Exploring a minibinder for a Bacillota MPN domain protein

The surface this binder covers is formed mostly by two helices of the target, with a short stretch of strand at one edge. It offers exposed hydrophobic side chains bordered by charged and polar ones. The target is an MPN domain-containing protein from Bacillota, and the sequence shown may be just one domain of it.

Target sequence: MRVLRYKTKLVNKKAVLVKESSRNYPDMPRNQFRRSSDVASFGKGYLHLHDETEEYIYMLCLDTRCRLIALFEISHGSVDTSVISPREVFQKALLANASNIIMLHNHPSGDSQPSSNDIAVTQRLEDTGVIVGIRVVDHVIIGHENCYSICEDRYISESNNTNTELEKENKNDGN

Starting binder, 64 residues: SSEEEDKFLQKLIDKFKELKKKFAKASDETREEVAEAMDFLLELLEATDNPAVREFAEKERAAQ

This is the structural model for those sequences.
């Protein structure tokens, strides 16, 4: 999977995407984010968020096929998730022409259990997403030993066999 | 390309017009969220080098 990392800038009063890096990540089957374990694997394997001493917040911008089209770092350092701006998130998502987004951050304490602020900001982003027409698929928290899906309201099962994990989760539950 | 940018800007204009319709029908709680979304769409439209699109956004902002 090709990972394109961006930031936004004003250039002659025009809001533009500026590419910061382009790197390959081969450990994403079909180049798609189909389940919360795919997000957790990316957060650990590409971003190494389980090893960070500071809190980082990322947004994954996805197309209609759930392929990654843009990666943004929203913030890092001593981060309070209650200050995450829906304006900034969705302006970036709109500029990237995203159909879907995933929020991703780590807890340096090692416990991936969401705070009340994490839950509240996720709800606010979901509500704004419905209004704007960009779906918030999940908000995943990376801890030291575990990961949590806020939108599924559970800890993410870690897989040592990606194909087996995908097959279990891809059973036709939608018929 | 200039054609791809024009298509993108037209999509943003269409989203803004859709939000105006939602704003007219919104409850008091939802109206504030719709107004916020309209505002950040206008901000993107104002941040363009297309004069017709900038003029559209300026007229819409002045009408508020």
């Amino acid at each position: 999977m090709r990972v394109l990392r961006y930031k936004t800038k004003l250039v002659n009063k025009k809001a533009v995407l500026v590419k910061e890096s382009s790197r390959n990540y081969p450990d994403m089957p079909r180049n798609q984010f189909r389940r919360s374990s795919d997000v957790a694997s990316f957060g650990k394997g590409y971003l190494h968020l389980h090893d960070e001493t500071e809190e980082y917040i990322y947004m994954l911008c996805l197309d209609t096929r759930c392929r990654l089209i843009a990666l943004f770092e929203i913030s890092h350092g001593s981060v309070d998730t209650s200050v995450i701006s829906p304006r900034e998130v969705f302006q970036k998502a709109l500029l990237a022409n995203a159909s879907n987004i995933i929020m991703l951050h780590n807890h340096p304490s090692g416990d991936s259990q969401p705070s009340s602020n994490d839950i509240a900001v996720t709800q606010r982003l979901e509500d704004t997403g419905v209004i704007v027409g960009i779906r918030v698929v999940d908000h995943v928290i990376i801890g030291h030993e575990n990961c949590y899906s806020i939108c599924e309201d559970r800890y993410i099962s870690e897989s040592n066999n990606t194909n087996t994990e995908l097959e279990k989760e891809n059973k036709n539950d939608g018929n | 390309s200039s054609e791809e940018e024009d298509k993108f800007l037209q999509k943003l204009i269409d989203k803004f017009k859709e939000l105006k319709k939602k704003f007219a029908k919104a409850s008091d709680e939802t109206r504030e969220e719709v107004a916020e979304a309209m505002d950040f769409l206008l901000e993107l439209l104002e941040a363009t080098d297309n004069p017709a699109v900038r003029e559209f956004a300026e007229k819409e902002r002045a009408a508020q």

One target helix presents Arg87, Phe90, Gln91, Leu94 and Leu95, and the other presents Asp127, Thr128, Ile131 and Val132. Lys14 and Ala15 lie on the strand. The binder lays its first and second helices across this surface, and the loop that follows them reaches the strand.

All structures here are computed, and every statement about binding is a prediction from a modeled interface, not a measurement. Each mutant makes one substitution in the working design, the best binder sequence so far.

Asp39, in the binder's second helix, forms a salt bridge with the target's Arg87. What does D39N do to predicted affinity?

Result: It lowers it sharply, and the mutant has no reliable modeled placement on the target. Asparagine is about the size of aspartate but neutral, so the charge pairing with Arg87 is probably what is missed.

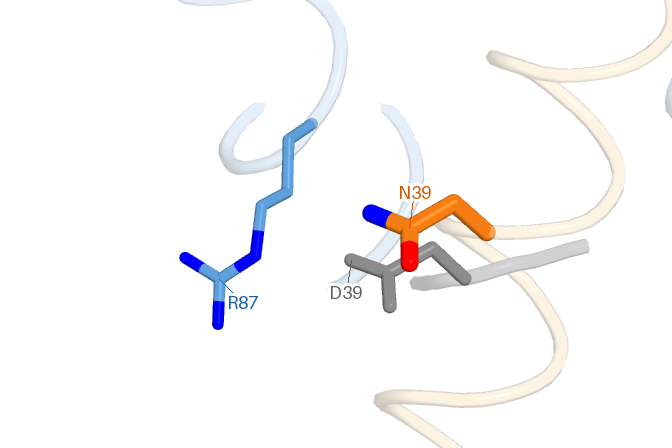
D39N beside the target's Arg87, with the old side chain in gray, the new one in orange and target residues in blue. Throughout, dashed lines are the polar contacts of just the one model drawn; the text follows the consensus of the predictions, so the two can differ.

Glu33, in the binder's second helix, rests against the target's Ile131 and lies near the like charge of Asp127. Is the E33I mutant predicted to bind worse than the working design?

Result: Yes, it is worse, and its position on the target is uncertain. Removing the repulsion is not enough. Isoleucine branches at its beta carbon, next to the backbone, which may fit awkwardly at this point in the helix.

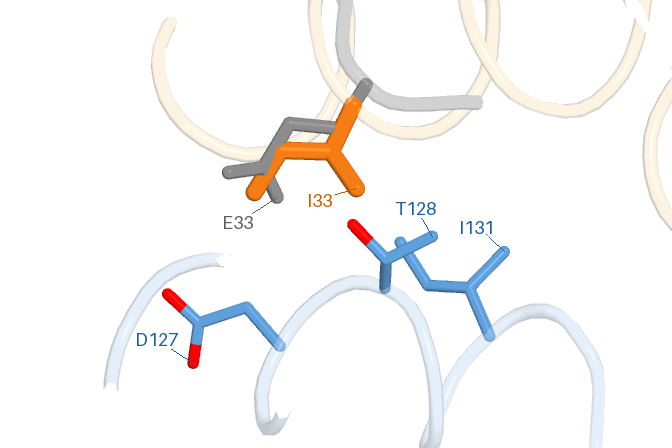
E33I with the target's Asp127, Thr128 and Ile131.

Glu5, early in the binder's first helix, pairs with the target's Lys14. Would you expect E5P to improve, impair or maintain binding?

Result: It likely impairs binding greatly, and no convincing complex emerges. Proline cannot form the salt bridge and may also distort the helix. This mutant cannot separate the two effects.

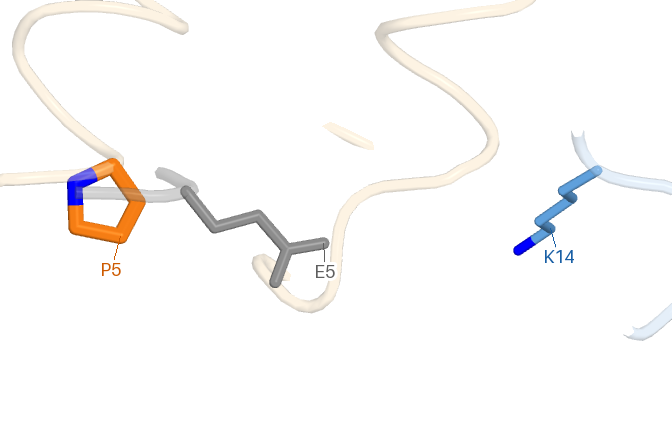
E5P near the target's Lys14.

Glu43, in the binder's second helix, makes a salt bridge to the target's Arg87 and a hydrogen bond to Gln91. How does E43H change predicted affinity?

Result: It lowers it by a wide margin, leaving the binding arrangement unresolved. Histidine can form hydrogen bonds, but it lacks the negative charge that presumably holds Arg87.

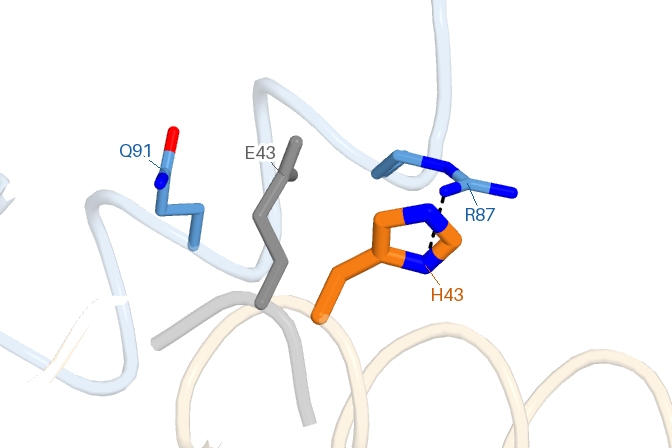
E43H with the target's Arg87 and Gln91.

E43Y puts tyrosine in place of that same glutamate, the partner of the target's Arg87 and Gln91. Is this mutant expected to bind worse than the working design?

Result: Yes, much worse, and it cannot be placed with confidence. An aromatic ring can sometimes stack against arginine, but here it seems a poor replacement for a carboxylate.

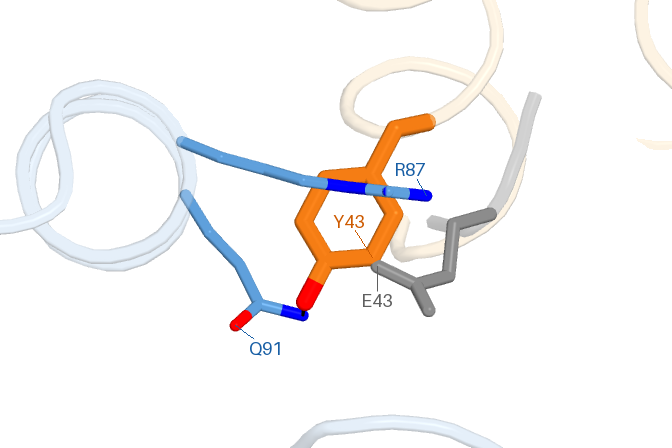
E43Y with the target's Arg87 and Gln91.

Glu46, at the end of the binder's second helix, only grazes the target's Lys13. Is E46D likely to improve, impair or maintain binding?

Result: It is predicted to impair binding severely, with no dependable docked structure. Such a faint contact does not explain the loss. Aspartate keeps the charge but favors helices less, so the cause may lie within the binder.

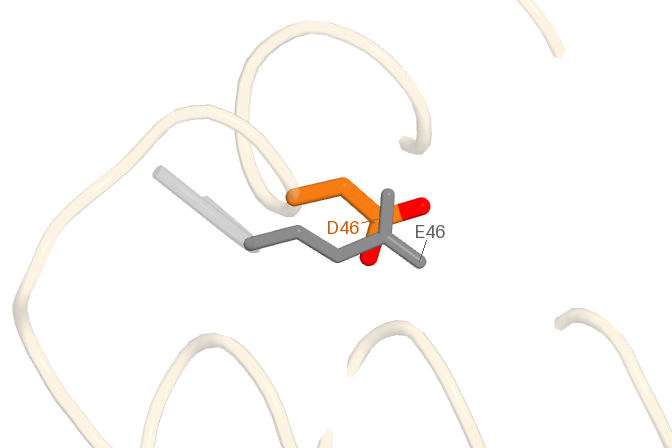
E46D, with no target residue close enough to be drawn.

Lys22, in the binder's first helix, donates a hydrogen bond to the backbone of the target's Ile131. What happens to predicted affinity with K22L?

Result: It falls steeply, and the model leaves the binder's location in doubt. Leucine's side chain cannot donate that bond, and a long, polar residue may be better suited to this edge of the interface.

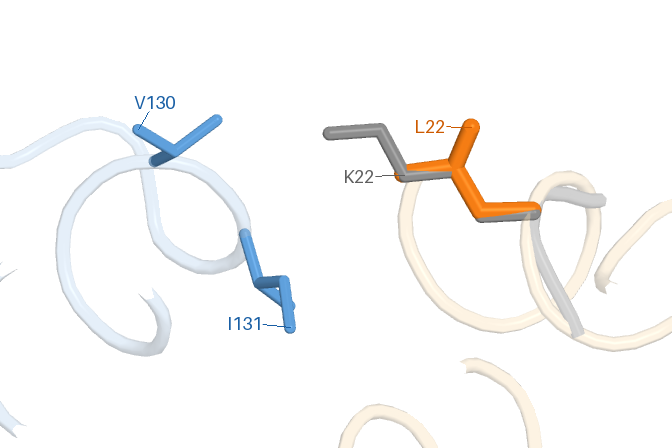
K22L laid onto the earlier design's pose, near the target's Val130 and Ile131.

Phe8, in the binder's first helix, leans on the target's Leu94 and Leu95. Does the F8L mutant have weaker predicted binding than the working design?

Result: No, it is better, and it becomes the working design. Leu8 keeps the contact with the target's Leu95, gives up Leu94 and now touches Asn97. A smaller side chain that is still hydrophobic may settle more easily here than the rigid ring.

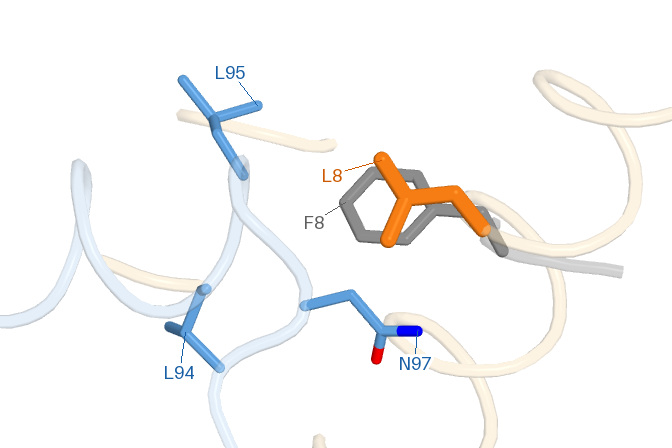
F8L with the target's Leu94, Leu95 and Asn97.

Leu44, in the binder's second helix, nestles against the target's Gln91, Leu94 and Leu95. Should L44I improve, impair or maintain binding?

Result: It likely impairs binding greatly, and the modeled complex is unreliable. The two side chains are equal in size and similarly hydrophobic, which suggests that this spot is sensitive to shape.

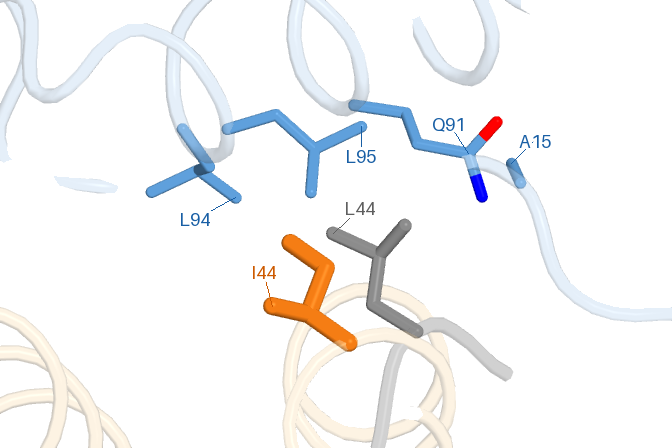
L44I among the target's Ala15, Gln91, Leu94 and Leu95.

The binder's Glu33 still touches the target's Ile131 and faces the negative Asp127. What does the charge reversal E33R do to predicted affinity?

Result: It leaves it about unchanged, so the working design keeps Glu33. Arg33 lies against the target's Asp127 and Ile131 and forms a salt bridge with Asp127, while the binder's Ala47 loses its packing against the target's Ala15. That loss, or the cost of holding a flexible, charged side chain in place, may offset the new bridge.

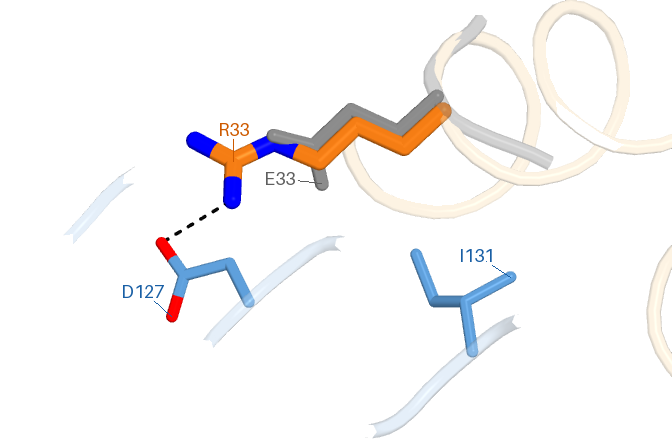
E33R with the target's Asp127 and Ile131.

Leu12, in the binder's first helix, presses against the target's Leu94. Is the L12I mutant predicted to bind worse than the working design?

Result: Yes, far worse. Ile12 has no consistent contact with the target. The binder's Lys11 gains a hydrogen bond to the target's Asn97, but Lys22 and Val34 lose their contacts with the target's Ile131, and Ala47 its packing against the target's Ala15. Such scattered changes suggest that leucine's shape helps seat the whole binder.

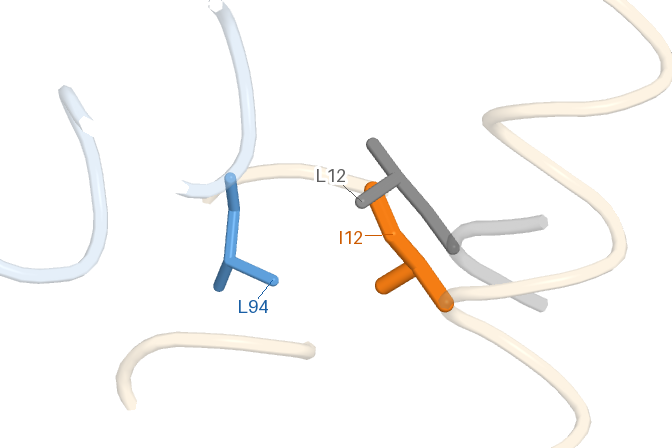
L12I near the target's Leu94.

L44F brings an aromatic ring to where the binder's Leu44 meets the target's Gln91, Leu94 and Leu95. Would you expect it to improve, impair or maintain binding?

Result: It is predicted to impair binding heavily, and no clear docking arrangement appears. The ring may crowd its neighbors. Together with L44I, this points to a space that fits leucine closely.

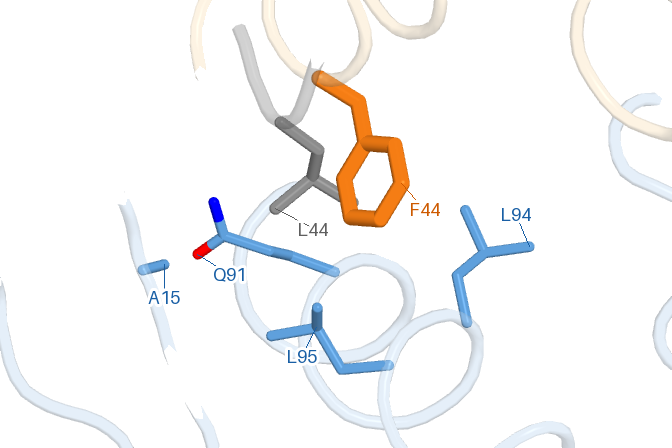
L44F among the target's Ala15, Gln91, Leu94 and Leu95.

L12A trims the binder's Leu12, which touches the target's Leu94, down to a methyl group. How does it affect predicted affinity?

Result: It lowers it greatly, with no trustworthy placement on the target. Alanine suits a helix well, but it is probably too short to reach Leu94.

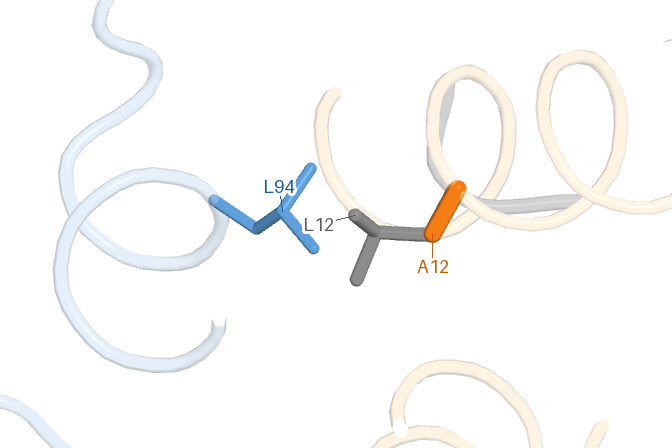
L12A laid onto the earlier design's pose, near the target's Leu94.

E43Q swaps an acid for an amide where the binder's Glu43 engages the target's Arg87 and Gln91. Is this mutant expected to bind worse than the working design?

Result: Yes, much worse, and its bound position is unclear. Glutamine keeps the length and can still form hydrogen bonds, so this is the most direct evidence that position 43 needs its negative charge.

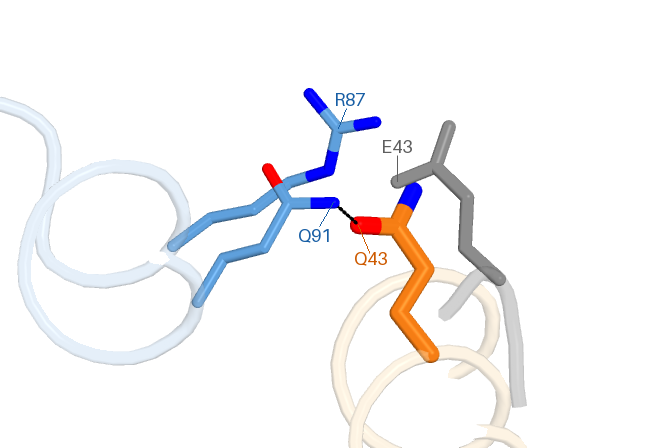
E43Q with the target's Arg87 and Gln91.

L12N places a polar amide where the binder's Leu12 contacts the target's Leu94. Is it likely to improve, impair or maintain binding?

Result: It likely impairs binding severely, and the model finds no credible complex. Asparagine is a poor partner for a hydrophobic surface. With isoleucine and alanine also scoring poorly, the position seems to need leucine's reach and shape as well as its nonpolar character.

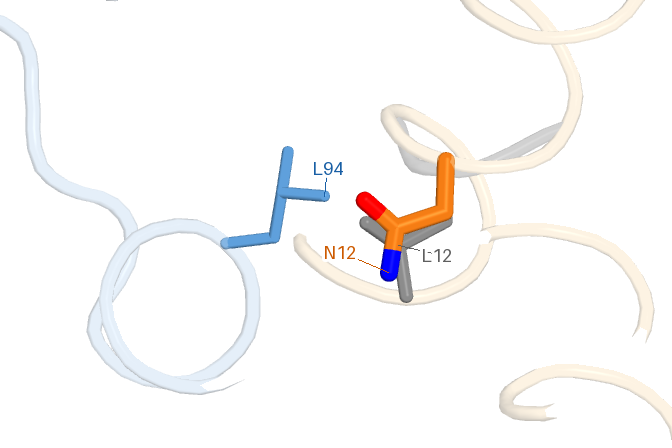
L12N laid onto the earlier design's pose, near the target's Leu94.

Asp49, in the loop after the binder's second helix, just brushes the target's Lys14 in the working design. What does D49Y do to predicted affinity?

Result: It lowers it sharply. Tyr49 does lie against Lys14, but the binder's Ala47 no longer packs with the target's Ala15. The ring may displace the loop, and it also removes a negative charge near the lysine. A fuller contact at one position need not improve the whole interface.

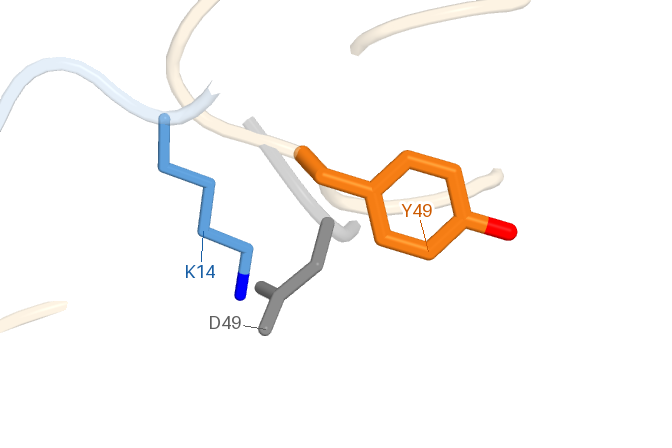
D49Y beside the target's Lys14.

E33V puts a small hydrophobic residue in place of the binder's Glu33, next to the target's Ile131 and Asp127. Is this mutant predicted to bind worse than the working design?

Result: Yes, far worse, and its placement is doubtful. Valine is beta-branched like isoleucine and shorter still, so it may both sit poorly in the helix and fall short of the target.

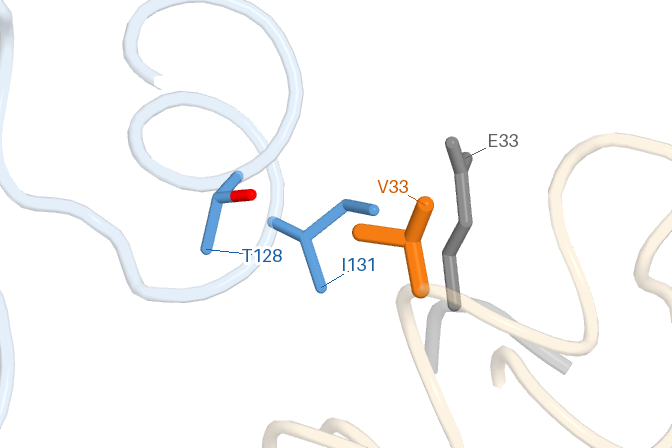
E33V with the target's Thr128 and Ile131.

Leu19, in the binder's first helix, lies against the target's Ile131. Should L19R improve, impair or maintain binding?

Result: It is predicted to impair binding greatly, without a well-defined complex. Arginine probably brings a charge into a hydrophobic contact where it has no partner.

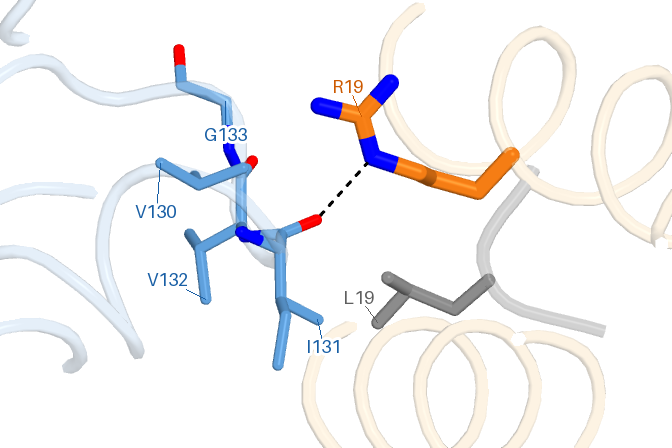
L19R near the target's Val130, Ile131, Val132 and Gly133.

E33L puts leucine where the binder's Glu33 touches the target's Ile131 and sits close to Asp127. What does it do to predicted affinity?

Result: It raises it greatly, and the mutant becomes the working design. Leu33 fits against the target's Asp127, Thr128 and Ile131. Isoleucine and valine also remove the repulsion, so that alone cannot explain the gain. Leucine branches farther from the backbone and is comfortable in a helix, which probably lets it cover this patch.

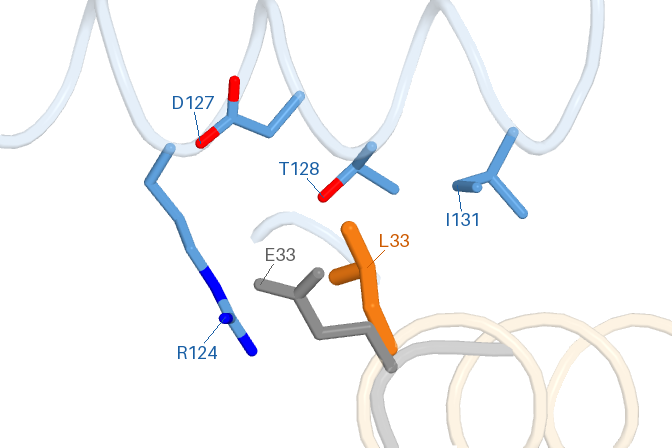
E33L with the target's Arg124, Asp127, Thr128 and Ile131.

The best design overall carries F8L and E33L. Its modeled interface is confident, and it is predicted to bind far better than the starting binder.

Final binder sequence: SSEEEDKLLQKLIDKFKELKKKFAKASDETRELVAEAMDFLLELLEATDNPAVREFAEKERAAQ

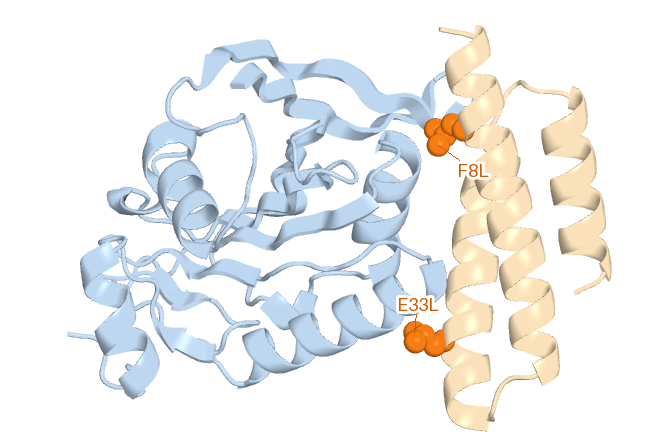
The whole final complex, with the target in pale blue, the binder in pale orange and the side chains that differ from the start as orange spheres.

What the predictions favor for this target is closely fitted hydrophobic packing with acidic residues around it. Binder Leu12 and Leu44 meet the target's Leu94, and Leu8 and Leu44 meet Leu95. Binder Leu19, Leu33 and Val34 gather around the target's Ile131. Leucine is the best residue tried at positions 8, 12, 19, 33 and 44. The binder's Phe40 spans both target helices and looks central, although no mutant tests it.

Around that core, the predictions favor negative charges at binder positions 39 and 43, facing the target's Arg87, and keeping Glu5 and Asp49 near the target's Lys14. The final model also pairs binder Glu36 with the target's Arg124 and binder Lys11 with the target's Asn97, neither tested by substitution. Lys22 and Glu46 are preferred to the replacements tried, although neither shows a clear target contact in the final model.

The predictions argue against neutralizing the acids that face Arg87, using beta-branched residues at binder positions 12, 33 or 44, and putting a small or polar residue at 12. They also disfavor arginine at 19, proline at 5, and aromatic rings at 44 or 49. Even conservative substitutions can carry a large predicted cost on this surface, so match the shape of each side chain as carefully as its chemistry.